The target is a glyoxalase/fosfomycin resistance/dioxygenase domain-containing protein from Paenibacillus, and the sequence may be only one domain of it: MSQETKSILEKNIQFVFVPVKNMGRAVKFYSDILGLDLKPEPYGSLYNMDMNSPNIVLDSNLEEGFEPCKHPLFSFKANNLDDARALVIHAGGHARDIVSFGDISFFVFDDLDGNRIMVVDN

The binder is a nanobody, numbered, like the target, sequentially along the chain. It starts as: QVQLVESGGGLVQAGGSLRLSCVVSGSSFSSNSMGWYRQAPGKQRELVAAIASWGTTYYVDSVKGRFTISKDNAKKTVYLQMNSLKPEDTADYFCNLVDVYEDNTDVWGQGTQVTVSS

Predicted structure:
Amino acid sequence: MSQETKSILEKNIQFVFVPVKNMGRAVKFYSDILGLDLKPEPYGSLYNMDMNSPNIVLDSNLEEGFEPCKHPLFSFKANNLDDARALVIHAGGHARDIVSFGDISFFVFDDLDGNRIMVVDN
Amino acid sequence: QVQLVESGGGLVQAGGSLRLSCVVSGSSFSSNSMGWYRQAPGKQRELVAAIASWGTTYYVDSVKGRFTISKDNAKKTVYLQMNSLKPEDTADYFCNLVDVYEDNTDVWGQGTQVTVSS
Repeated sequence: MSQETKSILEKNIQFVFVPVKNMGRAVKFYSDILGLDLKPEPYGSLYNMDMNSPNIVLDSNLEEGFEPCKHPLFSFKANNLDDARALVIHAGGHARDIVSFGDISFFVFDDLDGNRIMVVDN
Repeated sequence: QVQLVESGGGLVQAGGSLRLSCVVSGSSFSSNSMGWYRQAPGKQRELVAAIASWGTTYYVDSVKGRFTISKDNAKKTVYLQMNSLKPEDTADYFCNLVDVYEDNTDVWGQGTQVTVSS
């Protein structure tokens, strides 16, 4: 008998849902920073980025008056934070300065809908 | 706005121990990465230890195995446990955070002096 017992929930994240107010601009923003091709329009209220796990789904099913969370929702990993930061800015995001504590480095950006996202290099 | 207050410095003989505390007031404590820096007279300030908001720690080589950074979320306090102290550890010690809620504002404490006698 194997000593490994699979949990009822697997120890991975399948999807991260990102709330967006305007699907068209959100699809372009995230596709640009992730280097993904755009799917053909028209877009529905859910857009699957078709990434490796964890995958991102953009979700425009928001009530009027929706306010994004002030906490970072999740983090991307980047091998070069300066390049990642420049890419986010070029795509129209609002990237903060890179913060470093020795080997620990990161920055935070806001996407076009005010979602706060962290980028780390470890 | 976030404010930091250090305490726990003092005079100690070589080989001794001290625990520094940095109490954080203001906005969210648990979401910010924090570091301990030190500055000896006539020298540049150097990072000694850090703890990322996601839990990863960093130590400068000269303190590895002797110093430990930790957080107590209930007390909103970051600690630096300093064991096996050496005269070269003598410095002003400062805690620091970058407040991601306030557009990456650098926040520094006033510092606490550590003096290690031989």

No binding was measured for any of this: the structures and the outcomes alike are computed.

### Leucine at 33, phenylalanine at 101

The first variant put leucine in place of Ser33 and phenylalanine in place of Tyr101. It underperformed the starting design in silico, so the start remained the reference. In the reference, Ser33 in CDR1 lay against the target's Phe101 and Phe106, while Tyr101 in CDR3 touched the target's Lys70 and hydrogen-bonded to its His71. The variant's own contacts could not be modelled reliably. Phenylalanine has no hydroxyl, so losing that hydrogen bond may have contributed, but the leucine could equally be to blame.

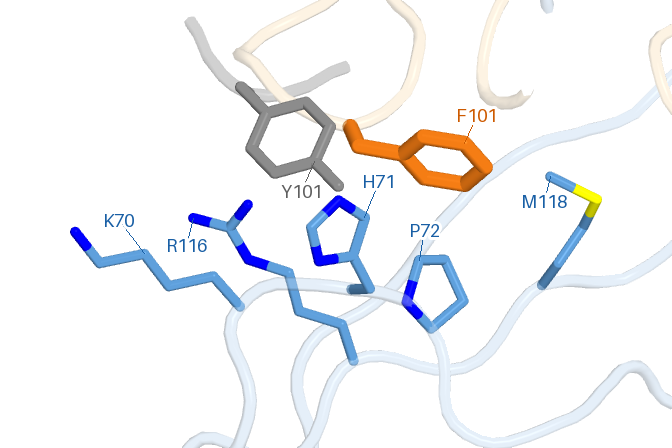
Phenylalanine in place of the binder's Tyr101 (old side chain gray, new one orange), near Lys70, His71, Pro72, Arg116 and Met118 of the target (blue). Dashes in these pictures mark polar contacts in a single prediction; only those that persist from model to model count as bonds in the text.

### Isoleucine at 31, aspartate at 33, glycine at 100

Next came isoleucine in place of Ser31, aspartate in place of Ser33 and glycine in place of Val100. Together they were predicted to be strongly deleterious, and the reference did not change. Ser31 had hydrogen-bonded to the target's His71, Ser33 had sat by its two phenylalanines, and Val100 had covered its Val108. No trustworthy pose emerged for the variant. One plausible factor is aspartate's charge, a poor match for the aromatic surface beside position 33.

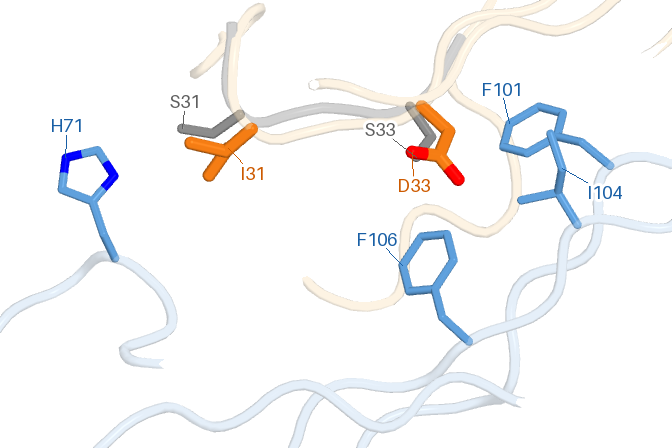
Isoleucine in place of Ser31 and aspartate in place of Ser33, laid onto the earlier design's pose, with the target's His71, Phe101, Ile104 and Phe106.

### Phenylalanine at 31, tryptophan at 58, phenylalanine at 101

This variant carried phenylalanine in place of Ser31, tryptophan in place of Tyr58 and phenylalanine in place of Tyr101. It outperformed the reference in silico and became the new reference. Phe31 exchanged a hydrogen bond to the target's His71 for direct contact with the same residue. Trp58 in CDR2 kept its neighbors: Gly102, Asp103 and Ile104 of the target. Binder Phe101 also lost a hydrogen bond to His71, but still touched Lys70 and His71, added Pro72, and gained a backbone hydrogen bond to Arg116. Broader aromatic contact may have outweighed the lost polar links, though the three mutations were not separated.

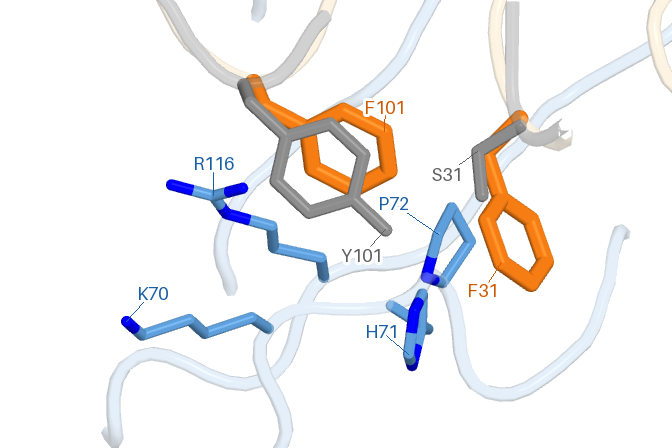
Phenylalanine in place of both Ser31 and Tyr101, near the target's Lys70, His71, Pro72 and Arg116.

### Lysine at 33, alanine at 35, leucine at 101

Here lysine replaced Ser33, alanine replaced Gly35 and leucine replaced Phe101. The combination was predicted to impair binding, and the reference stayed. Lys33 kept the target's Phe101 but lost Phe106, and Ala35 lost Gly35's slight touch on Phe101. Leu101 rested on the target's Arg116, no longer reaching Lys70, His71 or Pro72. Elsewhere, Trp54 let go of Ile104 and Val120, and Ala52 of Ile104, while Phe31 gained Pro72 and Asn104 gained Val99. Leucine's smaller, non-aromatic side chain may explain the contacts lost around position 101.

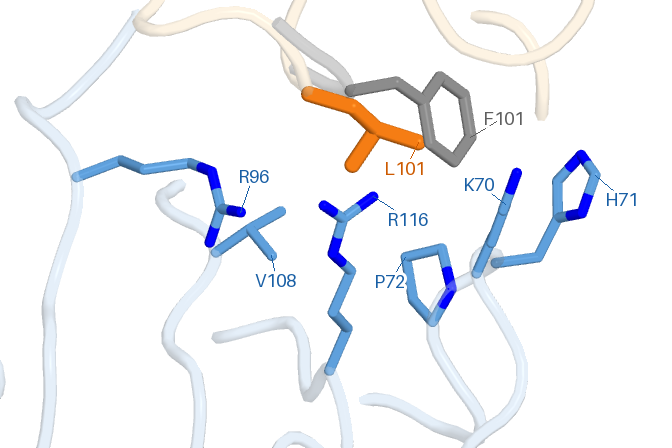
Leucine in place of the binder's Phe101, with Lys70, His71, Pro72, Arg96, Val108 and Arg116 of the target.

### Proline at 31, leucine at 33, tyrosine at 101

Proline in place of Phe31, leucine in place of Ser33 and tyrosine in place of Phe101 were tried together. Predicted binding was greatly reduced, and the reference was kept. Phe31 had been lying on the target's His71, and binder Phe101 on Lys70, His71 and Pro72. The model gave no dependable contacts for the replacements. Proline lacks an aromatic ring to offer His71, which may have hurt, but the trial cannot single it out.

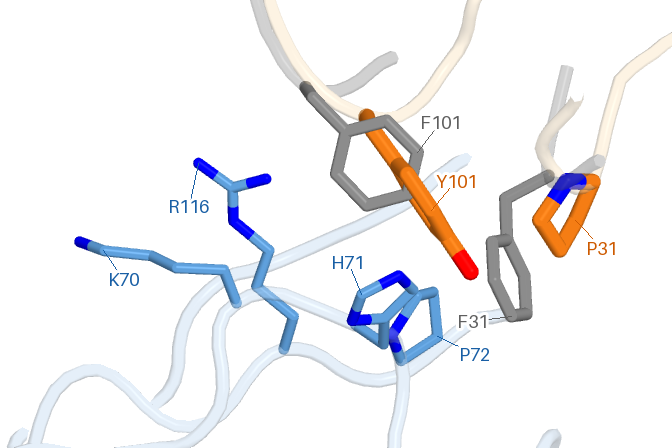
Proline in place of Phe31 and tyrosine in place of the binder's Phe101, near the target's Lys70, His71, Pro72 and Arg116.

### Glutamate at 35, leucine at 104

This variant had glutamate in place of Gly35 and leucine in place of Asn104. It was predicted to weaken binding severely, leaving the reference as it was. Gly35 only grazed the target's Phe101. Asn104 in CDR3 did more, touching Arg96 and using its side chain to hydrogen-bond to the backbone of Asp97. The variant's interface was not resolved with confidence. Leucine's side chain cannot form that hydrogen bond, and glutamate brings charge to an aromatic neighbor; either could be involved.

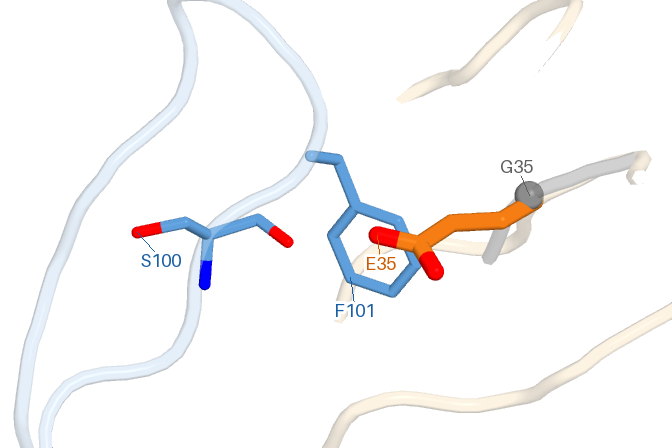
Glutamate in place of Gly35, laid onto the earlier design's pose, with Ser100 and Phe101 of the target.

### Histidine at 52, isoleucine at 100, leucine at 101

Histidine replaced Ala52, isoleucine replaced Val100 and leucine replaced Phe101. The variant underperformed in silico and was not carried forward. His52 actually touched more of the target, adding Phe101 and Phe106 to Ile104. Ile100 kept Phe106 and Val108 but lost a backbone hydrogen bond to Arg96. Leu101 gave up Lys70, His71 and Pro72, touched Arg116, and moved its backbone hydrogen bond from Arg116 to Arg96. Trp54 lost Val120, Trp58 lost Ile104, and Asn104 lost its hydrogen bond to Asp97. These scattered losses may have outweighed histidine's gains.

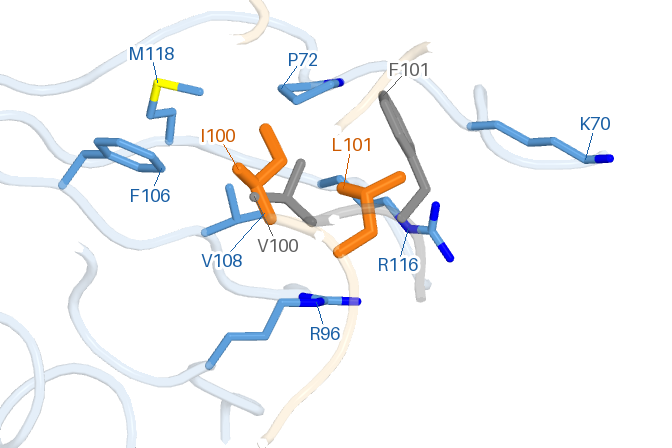
Isoleucine in place of Val100 and leucine in place of the binder's Phe101, near the target's Lys70, Pro72, Arg96, Phe106, Val108, Arg116 and Met118.

### Alanine at 33, proline at 50, lysine at 101

The next set was alanine in place of Ser33, proline in place of Ala50 and lysine in place of Phe101. It was predicted to be highly deleterious, so the reference held. Ala50 had sat against the target's Phe101, and binder Phe101 beside Lys70, His71 and Pro72. The new contacts could not be placed reliably. Lysine adds positive charge where the target already shows Lys70 and Arg116, so repulsion is a reasonable suspicion.

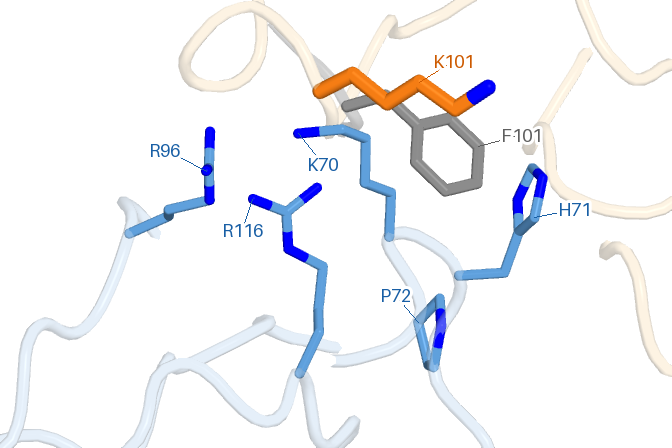
Lysine in place of the binder's Phe101, with the target's Lys70, His71, Pro72, Arg96 and Arg116.

### Tyrosine at 52, phenylalanine at 58

Two CDR2 mutations followed: tyrosine in place of Ala52 and phenylalanine in place of Trp58. Predicted binding was much reduced, and the reference was retained. Ala52 had rested on the target's Ile104, with Trp58 spanning Gly102, Asp103 and Ile104. No confident arrangement was found for the pair. Tyrosine is far bulkier than alanine and may not have fitted, though the smaller ring at 58 is also a candidate.

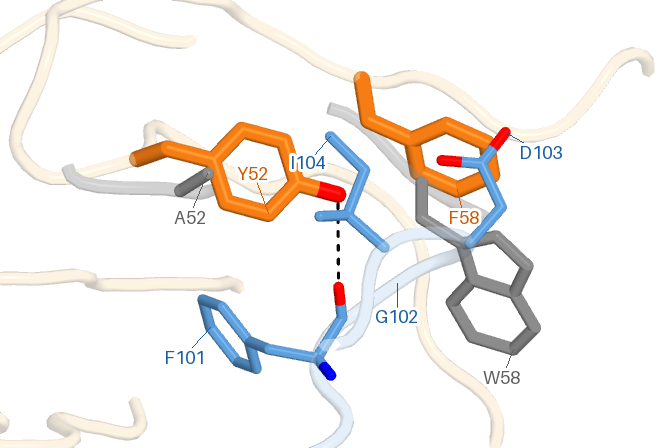
Tyrosine in place of Ala52 and phenylalanine in place of Trp58, near Phe101, Gly102, Asp103 and Ile104 of the target.

### Aspartate at 33, glutamine at 101, leucine at 104

Aspartate in place of Ser33, glutamine in place of Phe101 and leucine in place of Asn104 were combined. The variant fell far behind the reference in silico, and nothing was carried forward. The mutations hit three working contacts: Ser33 on the target's phenylalanines, Phe101 on Lys70, His71 and Pro72, and Asn104 on Arg96 and Asp97. What replaced them is uncertain. Glutamine is polar and has no ring, which may suit position 101 poorly.

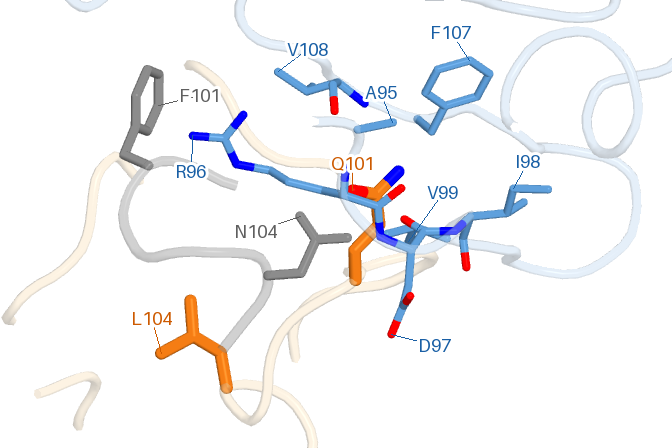
Glutamine in place of the binder's Phe101 and leucine in place of Asn104, laid onto the earlier design's pose, with the target's Ala95, Arg96, Asp97, Ile98, Val99, Phe107 and Val108.

### Aspartate at 35, isoleucine at 57

Aspartate replaced Gly35 and isoleucine replaced Thr57. This was predicted to weaken binding drastically, and the reference stood. Both original residues made only slight contact, Gly35 with the target's Phe101 and Thr57 with Ile104. The modelled interface was too uncertain to read. A charged side chain facing Phe101 is the likelier problem, since isoleucine is at least nonpolar like Ile104.

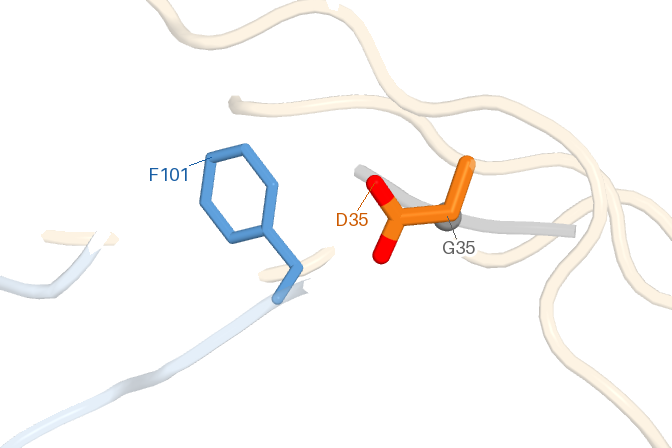
Aspartate in place of Gly35, beside Phe101 of the target.

### Serine at 56, tyrosine at 101

With serine in place of Thr56 and tyrosine in place of Phe101, predicted binding was essentially unchanged. The reference was kept. Tyr101 still touched the target's Lys70, His71 and Pro72, but without the backbone hydrogen bond to Arg116. Phe31 picked up Pro72, and Ser56 lightly met Asn122 as well as Ile104. Tyrosine retains the aromatic ring, which may be why so little changed.

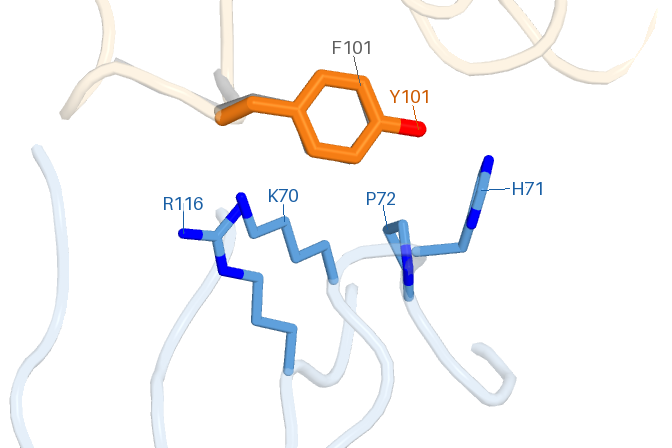
Tyrosine in place of the binder's Phe101, near Lys70, His71, Pro72 and Arg116 of the target.

### Glutamate at 29, proline at 33, proline at 35

Three CDR1 mutations came together: glutamate in place of Phe29, proline in place of Ser33 and proline in place of Gly35. They were predicted to improve binding, and this variant became the reference. Pro33 kept the target's Phe101 but not Phe106, while Pro35 turned a faint touch on Phe101 into real contact. Glu29 brushed His71, where Phe29 had touched nothing steadily. Phe31 gained Pro72 and Met118. Binder Phe101 left Lys70 and His71 and formed a backbone hydrogen bond to Arg96, replacing one from Val100. Nonpolar proline against an aromatic residue is a sensible match, but the credit is shared.

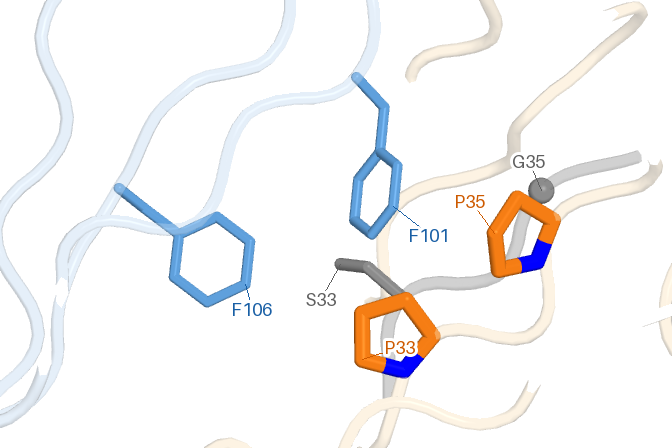
Proline in place of both Ser33 and Gly35, with Phe101 and Phe106 of the target.

### Asparagine at 57, methionine at 104

Asparagine in place of Thr57 and methionine in place of Asn104 were predicted to be deleterious, and the reference remained. By this stage Asn104 no longer had a steady contact with the target, and Met104 found none either. Asn57 lost Thr57's light touch on Ile104, and Thr56 and Trp58 drew away from Ile104 too. That thinner cover over a nonpolar residue may account for the decline.

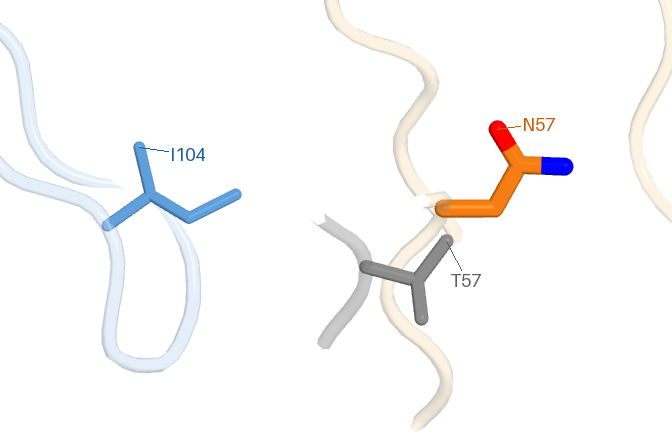
Asparagine in place of Thr57, near Ile104 of the target.

### Tyrosine at 35, lysine at 57, leucine at 101

Tyrosine replaced Pro35, lysine replaced Thr57 and leucine replaced Phe101. The result was a large predicted loss of binding, and the reference was unchanged. Pro35 had been in contact with the target's Phe101, and binder Phe101 with Pro72, Val108 and Arg116. The variant's contacts were not reliably modelled. Leucine again removed the aromatic ring at 101, a possible factor among three.

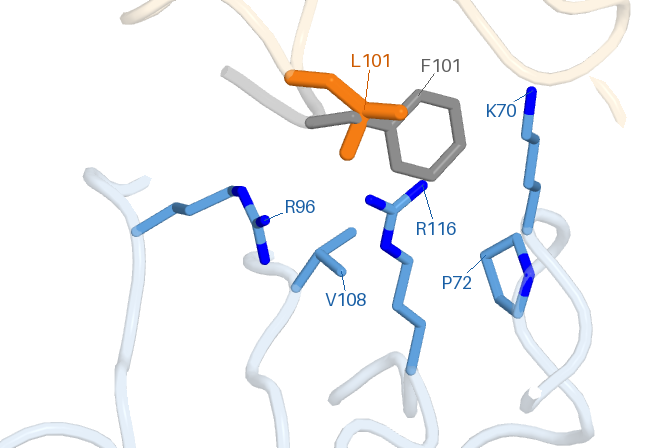
Leucine in place of the binder's Phe101, with Lys70, Pro72, Arg96, Val108 and Arg116 of the target.

### Proline at 29, proline at 50

Proline in place of Glu29 and proline in place of Ala50 made a variant that was predicted to impair binding. The reference carried on. Pro29 lost the slight touch on the target's His71, yet Pro50 still met Phe101, and Asp103 of the binder gained a hydrogen bond to the backbone of the target's Asp97. These contacts do not readily explain the drop.

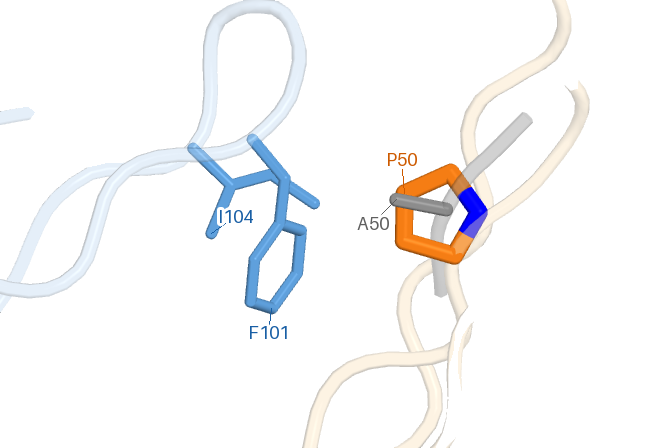
Proline in place of Ala50, near Phe101 and Ile104 of the target.

### Valine at 51, proline at 53

Valine in place of Ile51 and proline in place of Ser53 were predicted to strengthen binding by a wide margin, and the variant became the reference. Neither original residue had steady contact with the target, and Val51 still had none. Pro53, however, settled against Phe106 and Met118. Glu29 formed a salt bridge with Arg116, while Phe31 lost Met118 and Thr56 lost Ile104. Proline's nonpolar surface suits its new neighbors, which may help explain the gain.

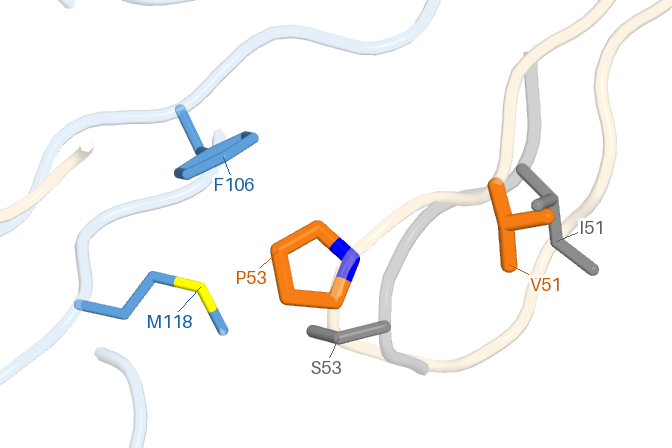
Valine in place of Ile51 and proline in place of Ser53, with Phe106 and Met118 of the target.

### The overall best

That last variant was the best of all, and far outperformed the starting design in silico. Its sequence is: QVQLVESGGGLVQAGGSLRLSCVVSGSSESFNPMPWYRQAPGKQRELVAAVAPWGTTWYVDSVKGRFTISKDNAKKTVYLQMNSLKPEDTADYFCNLVDVFEDNTDVWGQGTQVTVSS

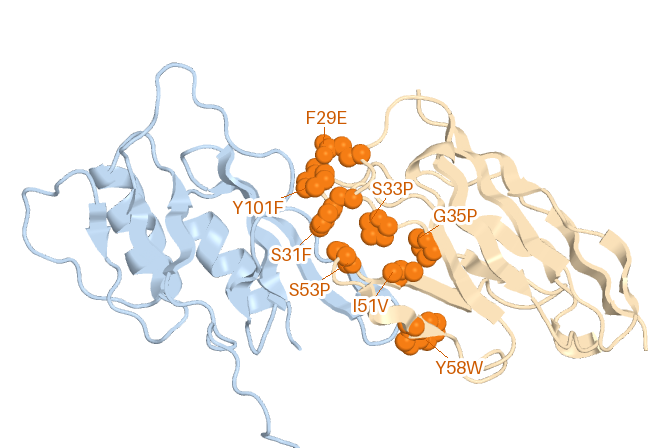
The whole final complex, target pale blue and binder pale orange, with the side chains that differ from the start as orange spheres.

### What this target wants from a binder

The predictions favor a largely nonpolar, aromatic-rich surface. The target's Phe101 is met by Pro33, Pro35, Leu47, Ala50 and Val98. At 33 and 35, only the paired prolines came with a gain; charged replacements at either position always accompanied losses. Small Ala52 and broad Trp54 and Trp58 cover Ile104, with Trp54 and Pro53 reaching Phe106 and Met118. Larger residues at 52 did not help in the combinations tried.

Position 101 favors an aromatic side chain: phenylalanine served well and tyrosine could match it, while every variant with leucine, lysine or glutamine there lost ground. Phe31 suits His71 and Pro72, and Val100 suits Phe106 and Val108. Charge looks useful where it finds a partner, as Glu29 does with Arg116. In the final model, the binder's Asp103 sits near the target's Asp97, a like-charge pairing that is best avoided in principle but was never tested. Because mutations always came in groups, these are preferences to test, not settled rules.